Interviewer: What surface does the binder cover?

Designer: A patch of helices and adjoining loops on a DUF3168 domain-containing protein from Nitratireductor sp. All structures and outcomes here are computed, not measured.

Interviewer: The target sequence is: MTAAIVLQKALHETLSSDLPLLGLLGAGKVFDEALPDTRPPYVVFAPVTSSDWSTATEAGEEHGIRIEAWSSRKGRLEVANIASVLRDAVLAIAEIEPPHHLVNLVHTTTTIARDDQSGYYRAIVQFRAVTEPR

The starting minibinder, 70 residues long, is: MEFFTRFDDDGYLLGQARINKNTMVLLIYDEDEDEYDLRLVKNGDVSAGSFDVKEAQQKAGEILVEILSQ

Computed backbone of the complex, before any changes:
Amino acid sequence: MTAAIVLQKALHETLSSDLPLLGLLGAGKVFDEALPDTRPPYVVFAPVTSSDWSTATEAGEEHGIRIEAWSSRKGRLEVANIASVLRDAVLAIAEIEPPHHLVNLVHTTTTIARDDQSGYYRAIVQFRAVTEPR
Amino acid sequence: MEFFTRFDDDGYLLGQARINKNTMVLLIYDEDEDEYDLRLVKNGDVSAGSFDVKEAQQKAGEILVEILSQ
């Protein structure tokens, strides 16, 4: 499996078993892609993006991770809490499945806006990861 | 078994108590209905109830005592 697939597997497993996140979302609300008629709250992954990590001496990859949280509440508090909890859960990931090694994982941005079409609030939580083969 | 509780008035998730690796209690403020919601997360299942402010605090305490007695 590629580093991106192994990383996405670790992210999904982590968020699907995180107790605070389960309490905020309910069971079965972490998705690999948005589904029609899915009722908020829920969390959905964008596909992991990857690029070559250029060094003269080490092979590796840099990954962009984008996770969206959605809420149907009238204000932004629910989606903000979901975003905070999911961020902490992701940042606690220390390792991924061999032969891939997680070198670095950092939070880059969180943005929250109301989606005009649905009226729902959406948080976009983004991370940067670096992996290398072992 | 690890226990902690956090309560504050300015967030959706007001407090949480971890009972064991698979079990947690959450106290959640529903800003739309101005109600408190207690949720028990156990073995991947979530159950919930809603109460007024004073009732929610009392029920959170009762639920924590009940869980600790198991």

The first trial changes binder Tyr12 to His, Met24 to Ile and Asp32 to Gln. What do the old residues touch?

Designer: That is unknown, since the start has no reliable placement on the target. The variant is predicted to bind worse and is also unplaced, so contacts offer no explanation.

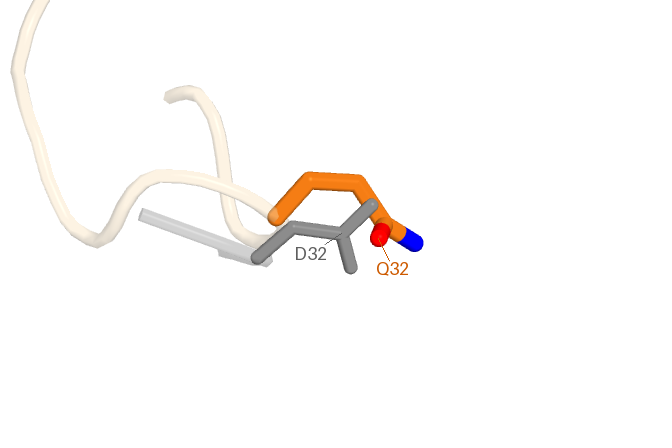
Asp32 to Gln, superposed, with no target residue nearby; close-ups show old side chains gray, new ones orange and target residues blue. These views use one predicted model apiece and draw its polar contacts as dashes; the text follows the consensus of the predictions, so the two can differ.

Interviewer: What about Asp10 to Met in a loop, with Leu26 to Tyr and Val41 to Asp on strands?

Designer: These are predicted to be damaging, again without a dependable pose.

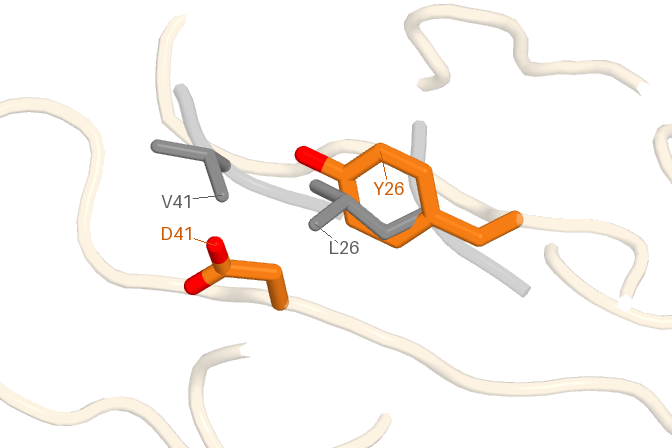
Leu26 to Tyr and Val41 to Asp, superposed, with no target residue nearby.

Interviewer: And two loop mutations, Lys21 to Arg and Asp32 to Tyr?

Designer: The pair is predicted to bind worse, and its placement stays uncertain.

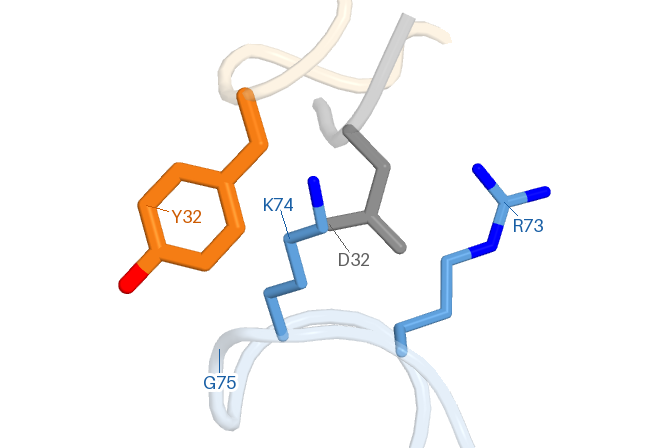
Asp32 to Tyr, with target Arg73, Lys74 and Gly75.

Interviewer: Gly11 to His, Tyr12 to Arg and Arg18 to Tyr?

Designer: Together they are predicted to be damaging, with no trustworthy interface to say why.

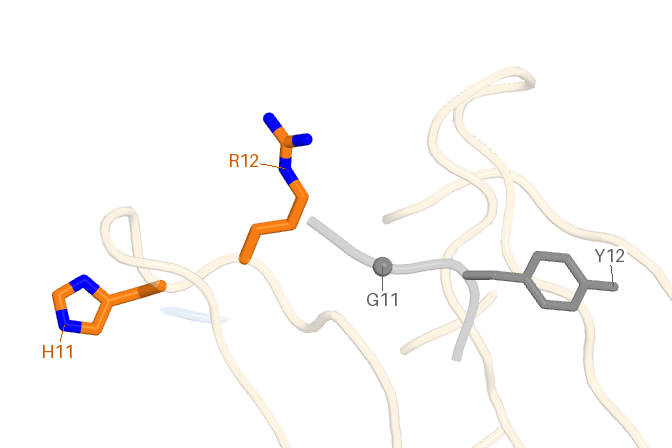
Tyr12 to Arg and Gly11 to His, superposed, with no target residue nearby.

Interviewer: Tyr12 to Met, Asp30 to Tyr and Glu31 to Gln?

Designer: This unplaced variant is predicted to bind worse, so the start remains the working design.

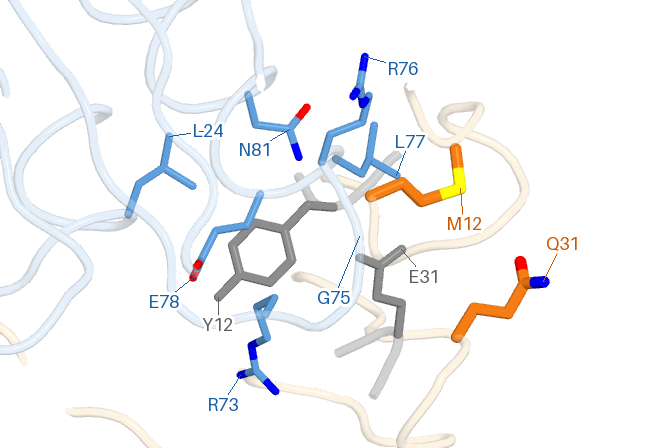
Tyr12 to Met and Glu31 to Gln, with target residues including Gly75, Leu77 and Asn81.

Interviewer: How about Leu14 to Pro, Arg18 to Gln, Ala48 to Ile and Leu64 to Ile?

Designer: The set is predicted to bind better and becomes the working design. A credible pose appears: Pro14, in a loop, grazes target Asn81, and Gln18, on the first strand, rests against target Leu19. Neither isoleucine makes steady contact. Proline may stiffen the loop, and neutral glutamine may suit a leucine neighbor better than arginine, but no mutation is isolated.

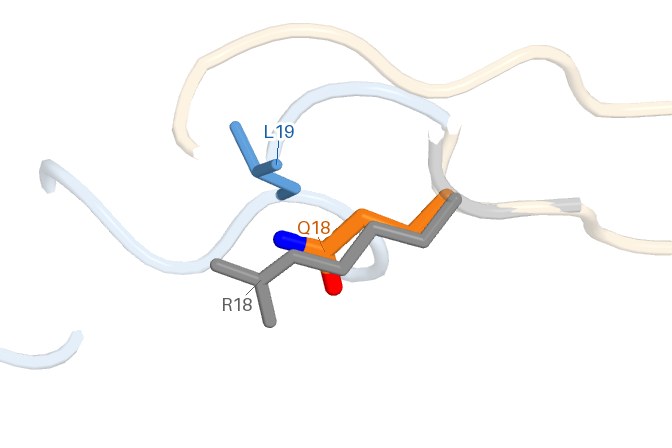
Arg18 to Gln, with target Leu19.

Interviewer: Next come Gly44 to Arg, Asp45 to Ser, Val46 to Glu and Ser47 to Phe.

Designer: Gly44 brushes target Leu22 and Ala27, while Val46, on the fourth strand, sits against target Leu22 and Gly26. The others lack steady contacts. The variant is predicted to bind far worse, and the pose is lost. Charged side chains plausibly suit this nonpolar spot poorly.

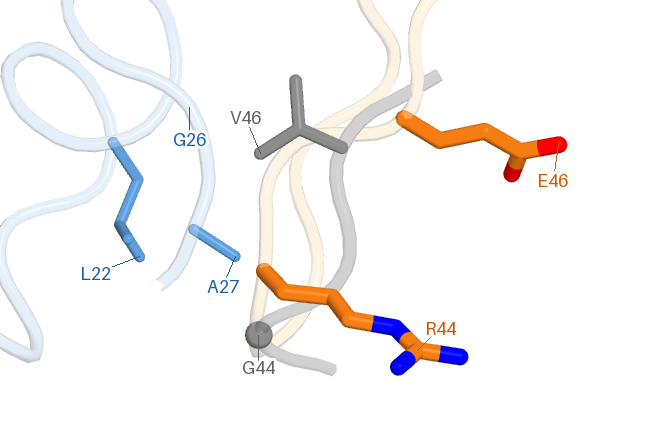
Val46 to Glu and Gly44 to Arg, superposed, with target Leu22, Gly26 and Ala27.

Interviewer: Gly11 to Asn, Pro14 to Ala and Ile28 to Val?

Designer: Gly11 has no lasting contact, Pro14 grazes target Asn81, and Ile28, on the second strand, meets target Leu24. The combination is predicted to be severely damaging. No reliable pose remains, perhaps because the loop changes shape while the strand loses some packing.

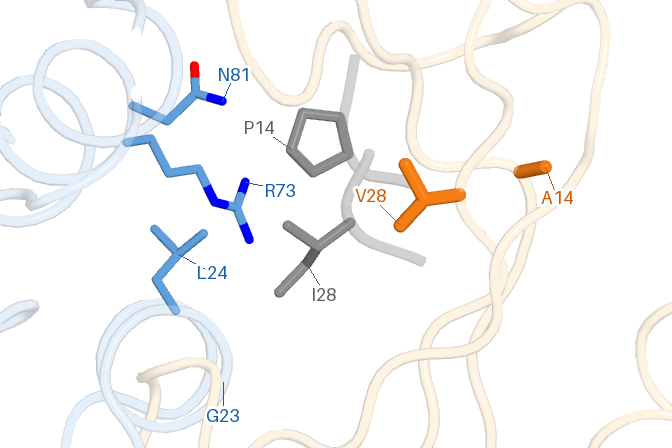
Pro14 to Ala and Ile28 to Val, superposed, with target Gly23, Leu24, Arg73 and Asn81.

Interviewer: Phe3 to Tyr, Gln16 to Met and Phe51 to Tyr?

Designer: Only Gln16, on the first strand, has a steady partner, target Pro20. These mutations are predicted to be advantageous and are carried forward. Met16 keeps that contact, and its nonpolar chain may suit the proline ring better. The tyrosines stay off the interface, though they could contribute indirectly.

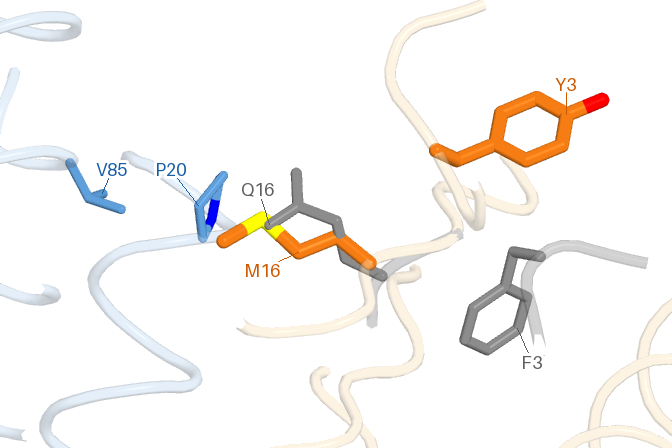
Gln16 to Met and Phe3 to Tyr, with target Pro20 and Val85.

Interviewer: Pro14 to Leu, Ile28 to Leu and Gly44 to Lys?

Designer: Pro14 now presses on target Asn81, Ile28 meets target Leu24, and Gly44 skims target Leu22 and Ala27. The result is predicted to bind far worse and cannot be placed. Losing proline and glycine may reshape two contacting loops.

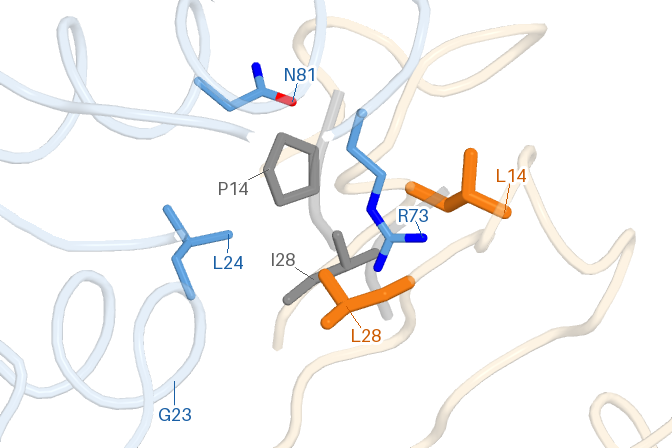
Ile28 to Leu and Pro14 to Leu, with target Gly23, Leu24, Arg73 and Asn81.

Interviewer: What if Pro14 to Leu, Met16 to Gln and Gln18 to Arg restore three starting residues?

Designer: The current ones touch target Asn81, Pro20 and Leu19, respectively. Reverting is predicted to be highly damaging, and the pose dissolves. Gln16 has already appeared in a well-placed design, so suspicion falls on position 14, position 18 or both.

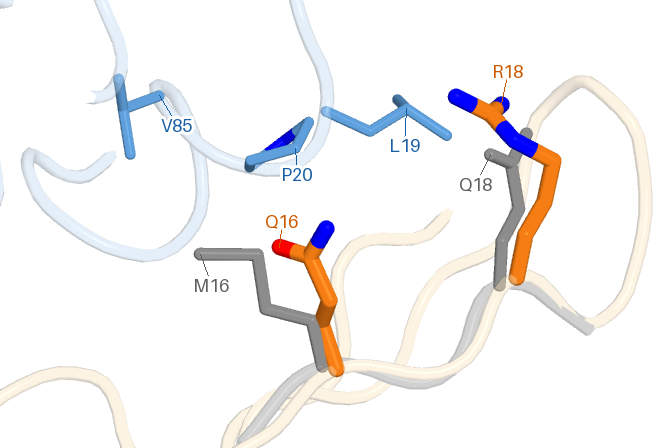
Met16 to Gln and Gln18 to Arg, with target Leu19, Pro20 and Val85.

Interviewer: Leu13 to Ile, Leu26 to Phe and Ile28 to Val?

Designer: Leu13 lightly touches target Asn81. On the second strand, Leu26 covers target Pro20 and Gly23, beside Ile28 on target Leu24. This variant is predicted to bind far worse, with no settled pose. A rigid ring may fit badly against the helix, though the other mutations could be responsible.

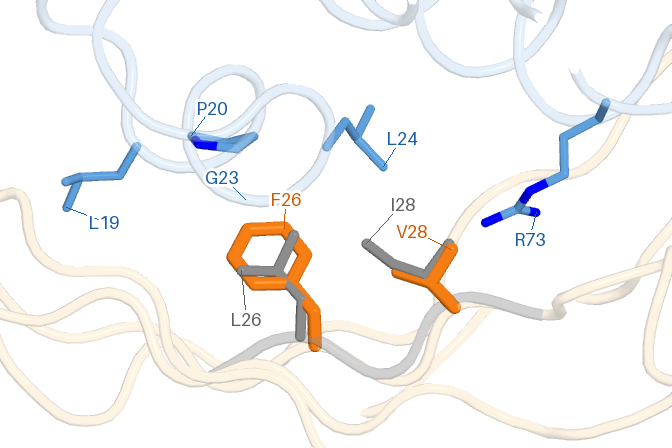
Leu26 to Phe and Ile28 to Val, with target residues including Pro20, Gly23 and Leu24.

Interviewer: Asn22 to His, Leu26 to Ile, Ile28 to Arg and Arg39 to Lys?

Designer: Asn22 brushes target Leu19, and Leu26 and Ile28 sit as before. Arg39, on the third strand, hydrogen-bonds to the backbone of target Gly23 and Leu24, despite the like charge of target Arg73 nearby. The set is predicted to be severely damaging, leaving placement uncertain. Arginine at 28 probably puts charge on a nonpolar contact, and lysine may not reproduce Arg39's hydrogen bonds.

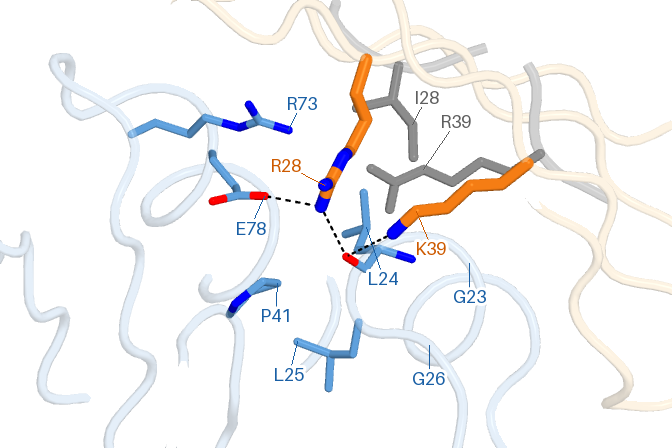
Ile28 to Arg and Arg39 to Lys, with target residues including Gly23, Leu24 and Arg73.

Interviewer: Leu26 to Met, Ile63 to Leu and Ile67 to Leu?

Designer: Leu26 covers target Pro20 and Gly23, while the isoleucines, in the binder's helix, make no steady contact. The variant is predicted to bind better and becomes the working design. Met26 keeps both partners and adds target Leu24; the new leucines remain off the interface. Binder Val41 also gains target Leu19, and binder Val46 gains target Gly23. Flexible, unbranched methionine may follow the surface more closely, though the helix mutations could share the credit.

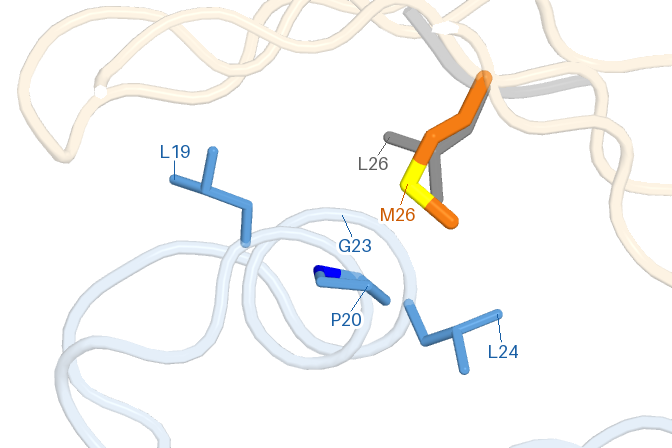
Leu26 to Met, with target Leu19, Pro20, Gly23 and Leu24.

Interviewer: Glu35 to Arg and Asp45 to Lys?

Designer: Neither strand residue steadily touches the target. The pair is predicted to be advantageous and is kept. The new side chains make no steady contact either. Binder Tyr29 loses a backbone hydrogen bond to target Arg73, binder Asp37 loses its salt bridge to that arginine, and binder Val46 leaves target Gly26. The contacts do not explain the gain.

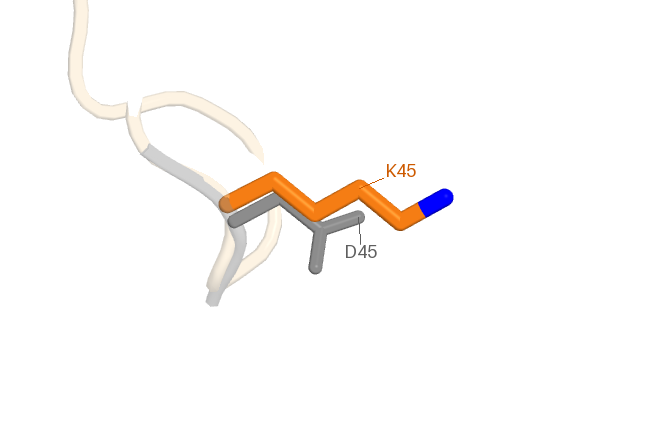
Asp45 to Lys, with no target residue nearby.

Interviewer: Ile28 to Val with Gln57 to Glu?

Designer: Ile28 meets target Leu24, and Gln57, in the helix, has no steady partner. This is predicted to bind worse. Val28 still reaches target Leu24, and Glu57 stays off the interface. Valine, one carbon smaller, may fill the space less well, although the added charge could matter too.

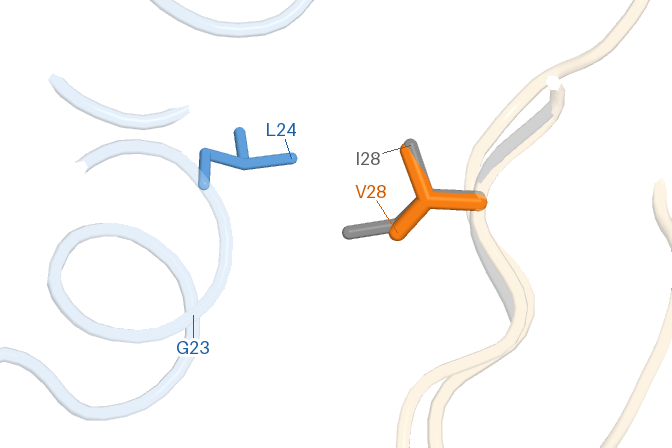
Ile28 to Val, with target Gly23 and Leu24.

Interviewer: Lys21 to Arg, Tyr29 to Met, Asp30 to Ala and Val41 to Pro?

Designer: Lys21 grazes target Leu19, Tyr29 lies against target Leu77, Asp30 forms a salt bridge with target Arg73, and Val41 contacts target Leu19 and Leu22. The variant is predicted to bind far worse and loses its pose. Alanine cannot form that salt bridge, and proline may disrupt the third strand.

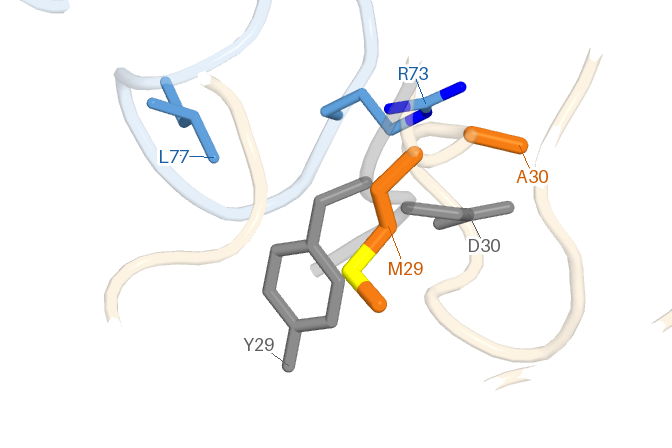
Tyr29 to Met and Asp30 to Ala, superposed, with target Arg73 and Leu77.

Interviewer: Which design is best overall?

Designer: The working design reached with Glu35 to Arg and Asp45 to Lys. It is predicted to bind far better than the start, with a confidently modelled interface. Its sequence is: MEYFTRFDDDGYLPGMAQINKNTMVMLIYDEDEDRYDLRLVKNGKVSIGSYDVKEAQQKAGELIVELLSQ

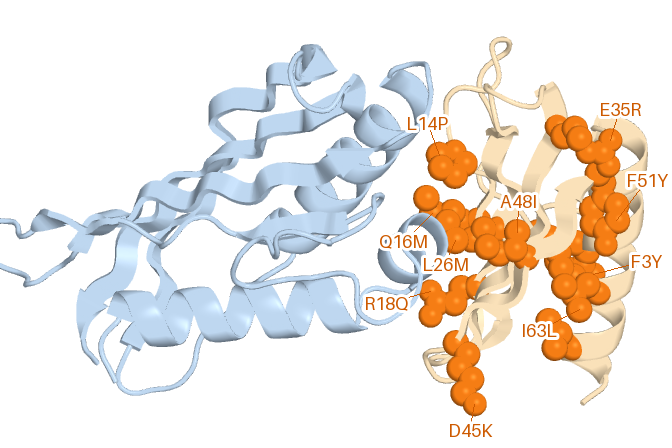
The final complex, with the target pale blue, the binder pale orange and side chains differing from the start as orange spheres.

Interviewer: What does this target want from a binder?

Designer: The predictions favor a largely nonpolar strand face over the target's Leu19 to Leu24 stretch. The binder supplies methionines at 16, 24 and 26, Ile28, Val41 and Val46, with neutral Gln18 alongside and Arg39 hydrogen-bonding to the target backbone.

At the neighboring patch, they favor binder Tyr12 and Tyr29 against target Leu77, and binder Pro14 against target Asn81. Acidic binder residues line the target's basic loop: Asp30 pairs with target Arg73, while Glu31 and Asp32 hydrogen-bond to the backbones of target Leu77 and Lys74.

They disfavor sets that replace binder Pro14, Ile28 or Gly44, add charge at nonpolar contacts, or remove Asp30. Since the mutations come in groups, each single-position preference remains an inference.